Engineer: What surface of the target does the binder cover?

Analyst: The target is an ABM domain-containing protein from Actinomycetes. The binder, a helical minibinder of 64 residues, covers a helical patch of basic and hydrophobic side chains, along with a neighbouring loop. Every structure and verdict here is computed, and none rests on a measured affinity.

Engineer: The target sequence is: MLVVTRLRTPSGPDTPSGPGNPDPAAEQGLREGLLRALAILAAKPGYVGGGVGRNIDDPTLWVLTTHWKNVGSYRRALGSYEGKMHIQPLMVHALDEPSAYEVVEEGTDLNEARSRSLG

The starting binder is: SKEYREVLADYNETKRDHRENLRELRAKYGESGAERKLKKWYDLQFRELKRIYENQLDAIARAQ

Modelled complex:
Amino acid sequence: MLVVTRLRTPSGPDTPSGPGNPDPAAEQGLREGLLRALAILAAKPGYVGGGVGRNIDDPTLWVLTTHWKNVGSYRRALGSYEGKMHIQPLMVHALDEPSAYEVVEEGTDLNEARSRSLG
Amino acid sequence: SKEYREVLADYNETKRDHRENLRELRAKYGESGAERKLKKWYDLQFRELKRIYENQLDAIARAQ
């Protein structure tokens, strides 16, 4: 299972309504929070890999990516004490978009997916 | 099968966790912008997990 969560830093006090101009304190908080989240997740059973990134063109756009052996491992890690305390609150900053993906490898059969309209 | 029952149990836990998360969210944030944004995220998260579990249960059933 691959999880890709994109997040946006809140606007700064100098530009209260404008995206693309992050509040330095809010950016520092999001950076520290995401790195802590990755460290917590990396210690959980079934973690395979992941990373934190910032978009090279838009410094307000961040990503947390993780790879899990299965959906249960991801769910348990996120629902752990540390997940509830340090990870789930960060999702107030998450973009409203799909985050969960099936791993695709050479032999993966996707033809029996439940909905062809989803693509 | 044992595999089917284990996946189903994990799915049922996921349903309970979603309800608990929404309850805790309302208790912590009340009626707020943070509550609305996190509720959106929890609801989307649950829909995605539900689809994964349903696909797994269907795949196990077809293999039996």

Does Asp10 to Glu, in the binder's first helix, improve predicted binding?

Analyst: Yes. Asp10 forms salt bridges with the target's Arg75 and Arg76. Glu carries the same charge one carbon further out and, in this model, pairs only with Arg76, while binder Leu49 gains packing against Arg75. The longer reach may suit this basic patch. The mutant becomes the incumbent, the design on which edits are made until another beats it.

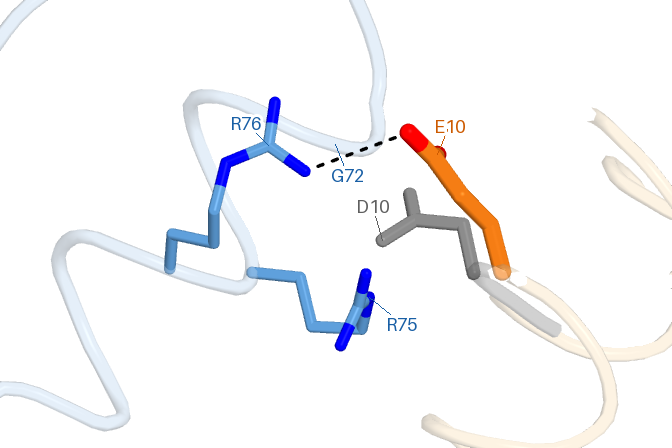
Binder Asp10 to Glu, with the old side chain gray, the new one orange, and target Gly72, Arg75 and Arg76 blue. Throughout, dashed lines are the polar contacts of just the one model drawn; the description keeps to bonds found in a majority of the models.

Engineer: Is Leu49 to Ala, in the second helix, bad news for binding?

Analyst: No, it's predicted to be good news. Leu49 rests against target Tyr74 and Arg75, whereas Ala only grazes Val71 and Arg75. Binder Leu44 also loses its packing with target Glu97. Since less contact does better, leucine may be too bulky for the helix to settle comfortably here. Ala49 is carried forward.

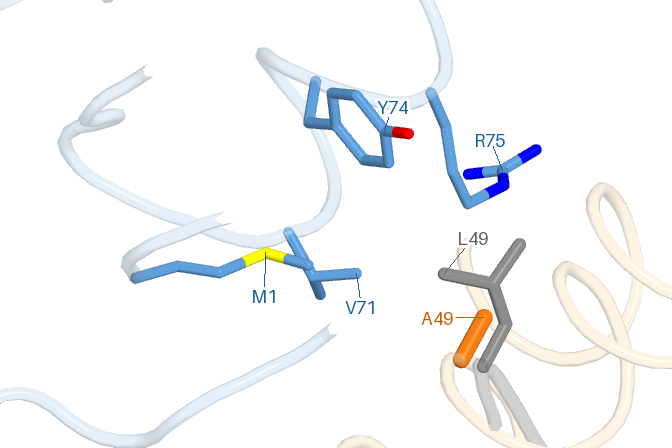
Binder Leu49 to Ala, with target Met1, Val71, Tyr74 and Arg75.

Engineer: With Glu13 to Tyr and Glu48 to Phe, one in each helix, is binding tightened or loosened?

Analyst: Seemingly neither, in the prediction. Glu13's salt bridge to target Arg75 goes, and Tyr finds no lasting partner. Glu48 lies along the target loop from Pro98 to Ala100, hydrogen bonding to Ser99 and the loop's backbone; Phe instead packs against target Met1, Val71, Ala100 and Tyr101. The binder shifts, making some hydrogen bonds elsewhere and breaking others. New packing may offset the polar losses, but the edits can't be judged separately. The incumbent stays.

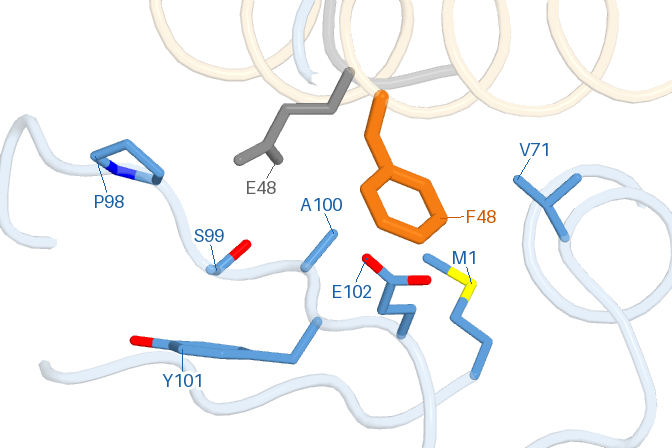
Binder Glu48 to Phe, with target Met1, Val71 and Pro98 through Glu102.

Engineer: Is binding gained or reduced with Lys40 to Arg?

Analyst: Neither; it's predicted to be about unchanged. In the incumbent, this second-helix lysine only brushes target Asp96, and Arg does the same, so one marginal positive charge replaces another. A salt bridge from binder Asp58 to target Arg116 disappears at no evident cost. Lys40 remains.

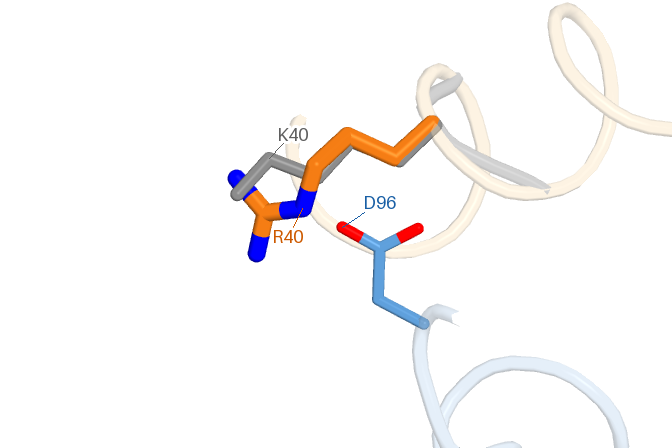
Binder Lys40 to Arg, with target Asp96.

Engineer: Does Lys28 to Glu improve binding to the target?

Analyst: No, it's computed to be roughly neutral. Lys28, in the first helix, just reaches target Pro89, and Glu makes no stable contact. Proline offers no charge to pair with, which may be why the reversal matters so little. The edit isn't kept.

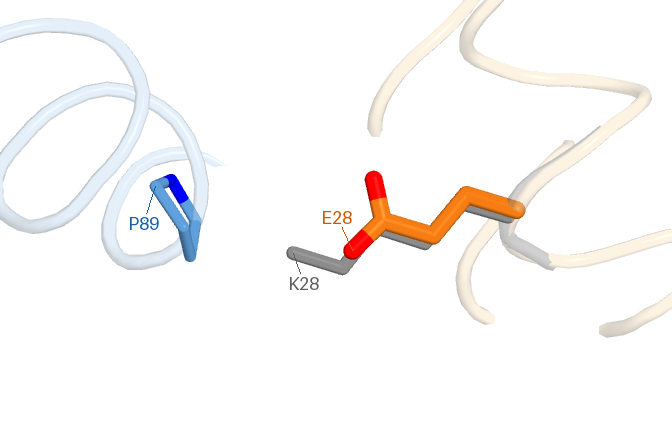
Binder Lys28 to Glu, with target Pro89.

Engineer: Is Glu54 to Lys bad news for predicted binding?

Analyst: No, neither good nor bad. In this comparison, neither side chain holds a consistent contact with the target from its place in the second helix. The bridge between binder Asp58 and target Arg116 drops out again, and the incumbent is unchanged.

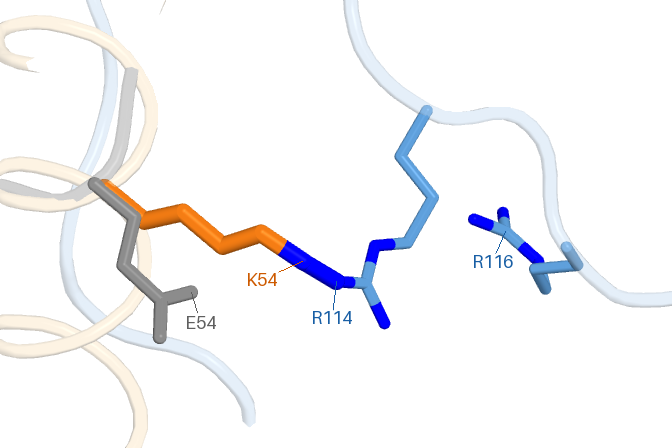
Binder Glu54 to Lys, with target Arg114 and Arg116.

Engineer: With Glu24 to Leu, is binding tightened or loosened?

Analyst: Seemingly neither, as modelled. Glu24, in the first helix, forms a salt bridge with target Lys84, while Leu has no regular partner. Binder Asp58 also parts from target Arg116. Water competes for charged groups, so such pairs may be worth little overall. Glu24 stays.

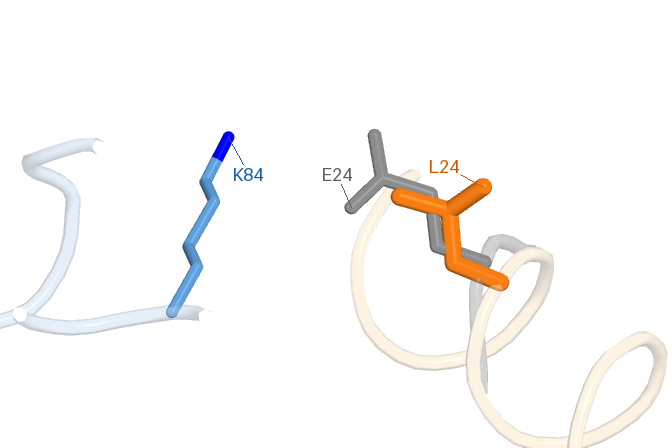
Binder Glu24 to Leu, with target Lys84.

Engineer: Is binding gained or reduced with Asn55 to Asp?

Analyst: Neither; the prediction is much the same. Asn55, in the second helix, sits against target Asn111. Asp is similar in shape but charged, and forms a salt bridge with target Arg116 instead. That looks like an even trade, and it isn't adopted.

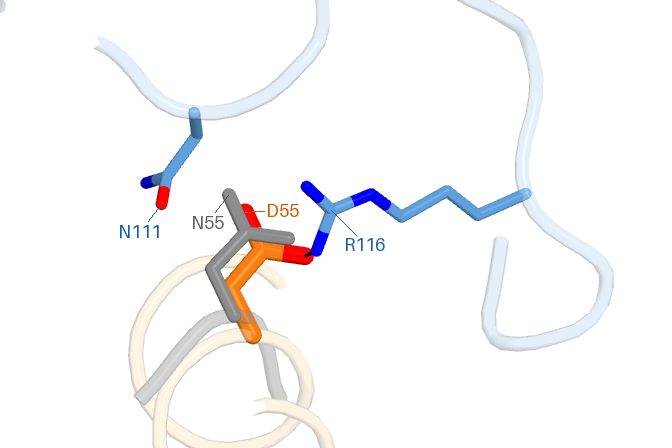
Binder Asn55 to Asp, with target Asn111 and Arg116.

Engineer: Do Arg51 to Asn and Tyr53 to Val, both in the second helix, improve binding?

Analyst: No, together they're predicted to be roughly neutral. Arg51 lies against target Arg116, positive beside positive, and Asn keeps the contact without the charge. Tyr53 packs against target Val71 and Arg75 and hydrogen bonds to the latter, while Val scarcely reaches Val71. Binder Asp58 loses its bridge too. Relief of repulsion could be balancing lost contacts, though this mutant can't establish that. Neither edit is kept.

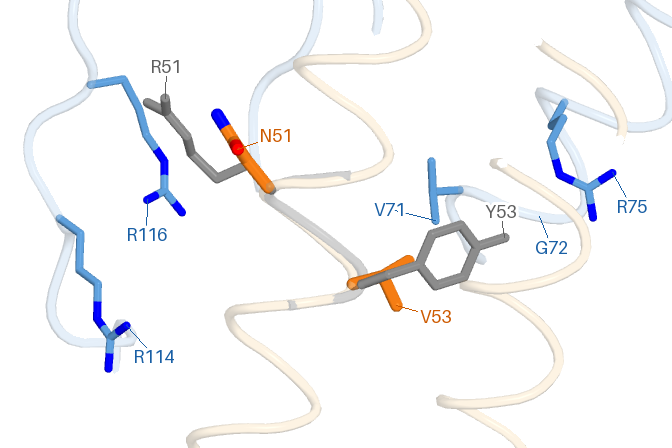
Binder Arg51 to Asn and Tyr53 to Val, with target Val71, Gly72, Arg75, Arg114 and Arg116.

Engineer: Are Lys40 to Asn and Gln45 to Arg, in that same helix, bad news for binding?

Analyst: No, neither good nor bad in the prediction. Position 40 still only skims target Asp96. Gln45 hydrogen bonds to target Tyr74, and the longer Arg bonds to Ser99 instead. Elsewhere, binder Glu13 and Asn21 gain contacts with target Arg75 and Lys84 respectively, while binder Tyr53 loses its hydrogen bond and Asn55 its packing. The changes appear to cancel, and the incumbent stands.

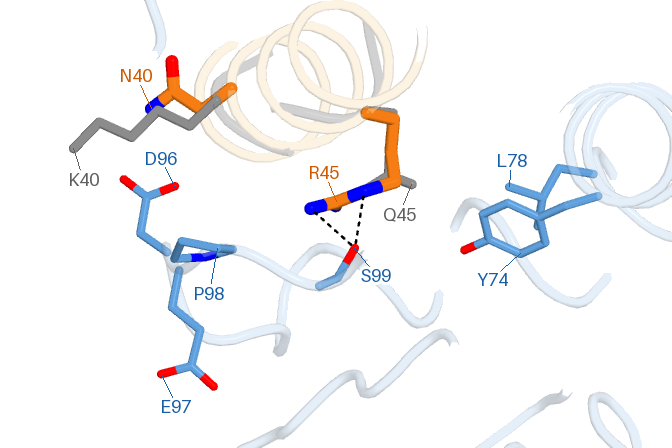
Binder Lys40 to Asn and Gln45 to Arg, with target Tyr74, Leu78 and Asp96 through Ser99.

Engineer: With Glu24 to Arg, is predicted binding tightened or loosened?

Analyst: Seemingly neither. The salt bridge with target Lys84 gives way to an arginine lying against that lysine, despite their like charges. With acidic, hydrophobic and basic residues all faring alike, binder position 24 probably contributes little. The incumbent keeps Glu.

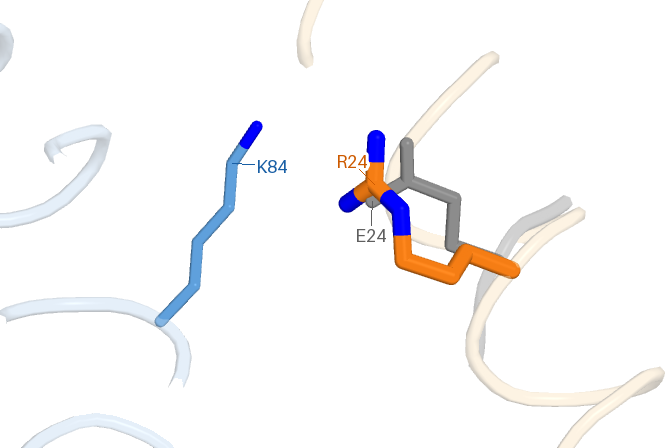
Binder Glu24 to Arg, with target Lys84.

Engineer: Is binding gained or reduced with Leu25 to Tyr?

Analyst: Reduced, according to the prediction. Leu25, in the first helix, makes glancing contact with target Gln88, and Tyr makes none that persists. So small a loss doesn't explain the result. The larger ring might disturb the binder's own packing, but that is conjecture. Leu25 stays.

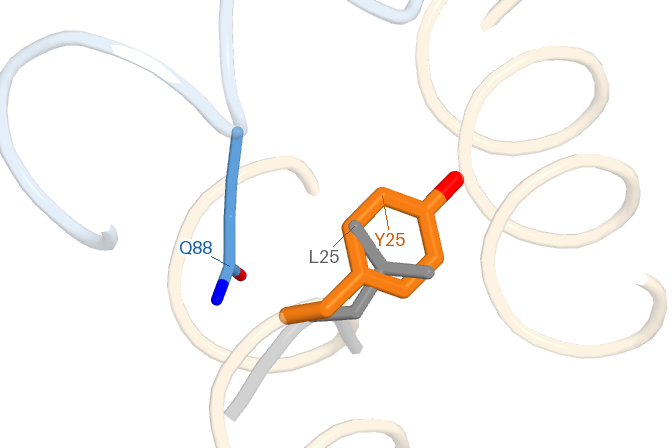
Binder Leu25 to Tyr, with target Gln88.

Engineer: Do Tyr11 to Leu and Tyr42 to Leu improve binding to the target?

Analyst: Yes, they're predicted to. Position 11, in the first helix, has no settled target contact before or after. Tyr42, in the second, packs against target Gln88 and hydrogen bonds to it, whereas Leu hardly meets it. Binder Ala49 now packs against target Arg75, and binder Asp58 loses its bridge to target Arg116. Smaller side chains may let the helices seat better, but neither edit can take the credit alone. This mutant is the new incumbent.

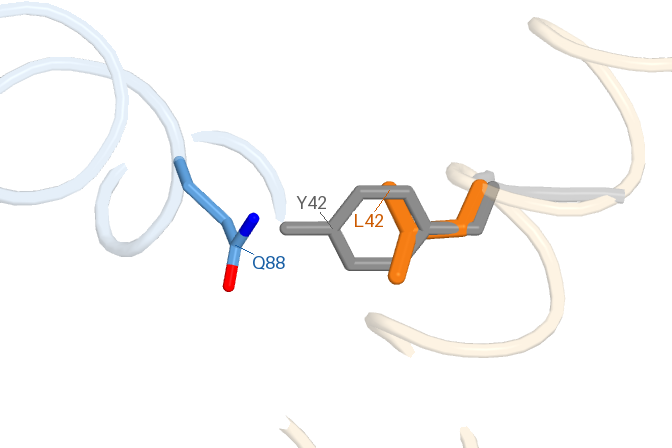
Binder Tyr42 to Leu, with target Gln88.

Engineer: Are Leu38 to Met and Gln45 to Asn, both in the second helix, bad news for binding?

Analyst: Yes, the prediction is bad news. Leu38 nestles against target Met91 and Val92; Met keeps Val92 but exchanges Met91 for Pro89. Asn45 preserves the hydrogen bond to target Tyr74, and binder Lys40 gains packing and a salt bridge with target Asp96. Leaving Met91 could be costly, or the shorter Asn could strain the fit. Both edits are dropped.

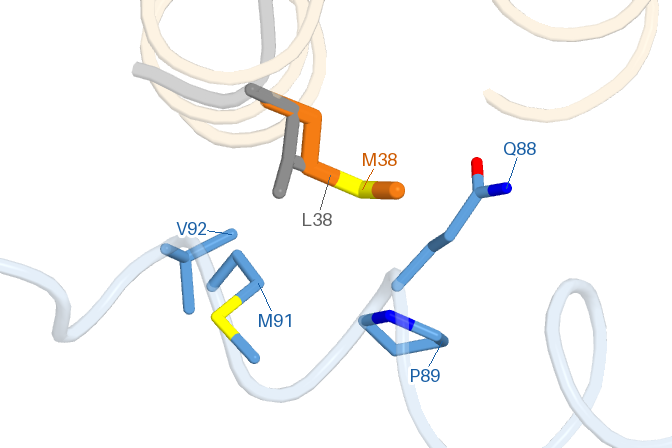
Binder Leu38 to Met, with target Gln88, Pro89, Met91 and Val92.

Engineer: With Tyr53 to Arg, is binding tightened or loosened?

Analyst: Loosened, by the look of the prediction. Arg still meets target Val71 but loses tyrosine's packing and hydrogen bond with Arg75. Binder Glu10, which bridges to that arginine in the incumbent, lets go of it too. Since Val53 is tolerated alongside Asn51, the trouble may lie more in placing a positive charge near target Arg75 than in removing the ring. Tyr53 is retained.

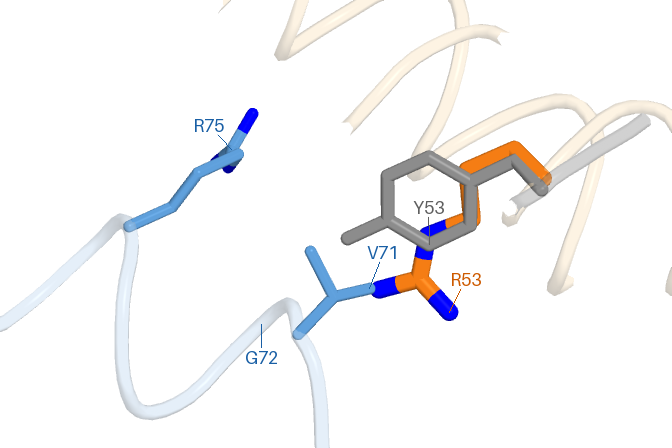
Binder Tyr53 to Arg, with target Val71, Gly72 and Arg75.

Engineer: Is binding gained or reduced with Arg47 to Tyr?

Analyst: Neither; computed binding is about the same. Arg47, in the second helix, lightly touches target Gly119, and Tyr is just as tenuous against target Arg116. The position seems peripheral, and the edit isn't carried forward.

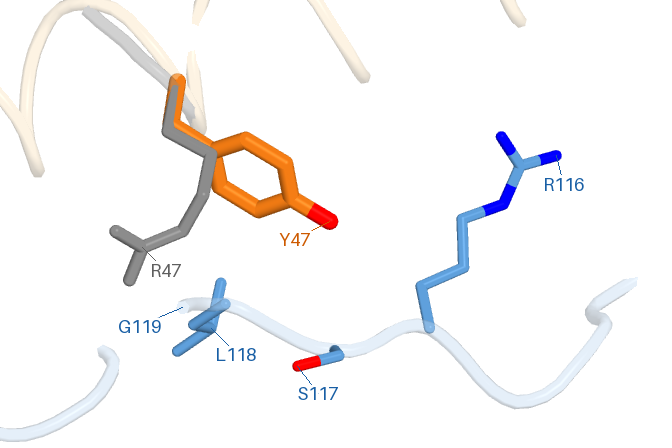
Binder Arg47 to Tyr, with target Arg116 through Gly119.

Engineer: Do Leu42 to Gln and Ala49 to Val improve binding to the target?

Analyst: No, they make predicted binding worse. Gln42 hydrogen bonds to target Gln88, which Leu only grazes. Val49 packs against target Val71 in place of Arg75, and binder Tyr53 loses its own packing on that arginine. New contacts from binder Lys40, Leu44 and Gln45 to the target loop don't compensate. Extra bulk at 49 may crowd the interface, in keeping with Ala beating Leu there, but Gln42 could share the blame. The incumbent holds.

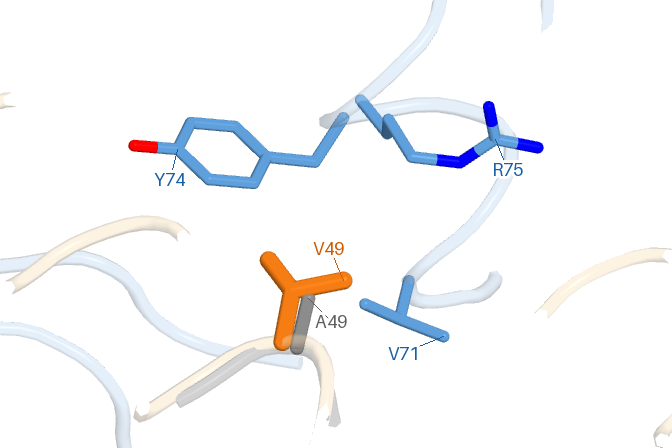
Binder Ala49 to Val, with target Val71, Tyr74 and Arg75.

Engineer: Is Trp41 to Leu bad news for binding?

Analyst: Yes, it's expected to be. From the second helix, Trp41 spans target Leu78 and Met91, while Leu reaches only Met91. Binder Lys37 and Tyr53 also lose packing with target Val92 and Arg75 respectively, and binder Gln45 loses its hydrogen bond to target Tyr74. The broad ring probably covers this hydrophobic patch and steadies the contacts around it. Trp41 stays.

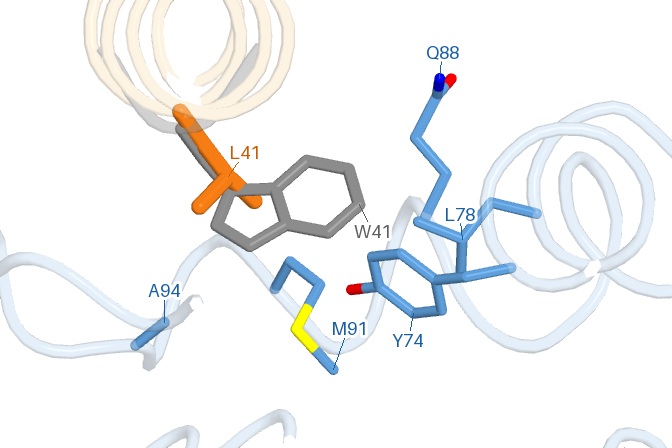
Binder Trp41 to Leu, with target Tyr74, Leu78, Gln88, Met91 and Ala94.

Engineer: Which design comes out best overall?

Analyst: The one carrying Asp10 to Glu, Tyr11 to Leu, Tyr42 to Leu and Leu49 to Ala. It ranks far above the start in the predictions, and its interface is modelled with confidence.

Its sequence is: SKEYREVLAELNETKRDHRENLRELRAKYGESGAERKLKKWLDLQFREAKRIYENQLDAIARAQ

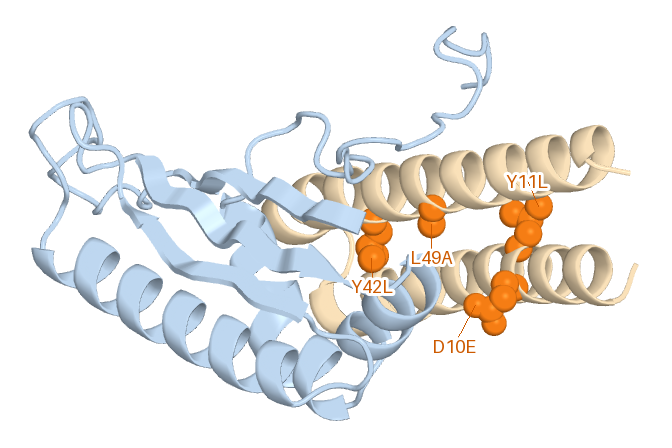
The final complex, with the target pale blue, the binder pale orange, and the side chains that differ from the start as orange spheres.

Engineer: What does this target want from a binder?

Analyst: The predictions favor a binder that surrounds target Arg75. In the best design, binder Glu10, Glu13 and Asp17 form salt bridges with it, Thr14 and Tyr53 add hydrogen bonds and packing, and Ala49 fits against it. Glu is preferred to Asp at 10, where it also pairs with target Arg76, and a small side chain is preferred at 49.

They also favor hydrophobic cover over target Leu78, Met91 and Val92, supplied by a large aromatic at binder position 41 and Leu at 38, while binder Ile52 covers target Met1 and Val71. Binder Gln45 and Glu48 hydrogen bond to target Tyr74 and the loop around Ser99 respectively, although each can be replaced in a double mutant without a net loss. Leucines at binder positions 11 and 42 are favored as a pair.

The changes to avoid in the binder, on these predictions, are Arg at 53, shrinking Trp41 to Leu, bulk at 49, Tyr at 25, and Met38 combined with Asn45. Adjusting charges near target Lys84 or Arg116 makes little difference, and an added hydrogen bond or salt bridge is no guarantee of better predicted binding when packing around target Arg75 or Met91 is lost.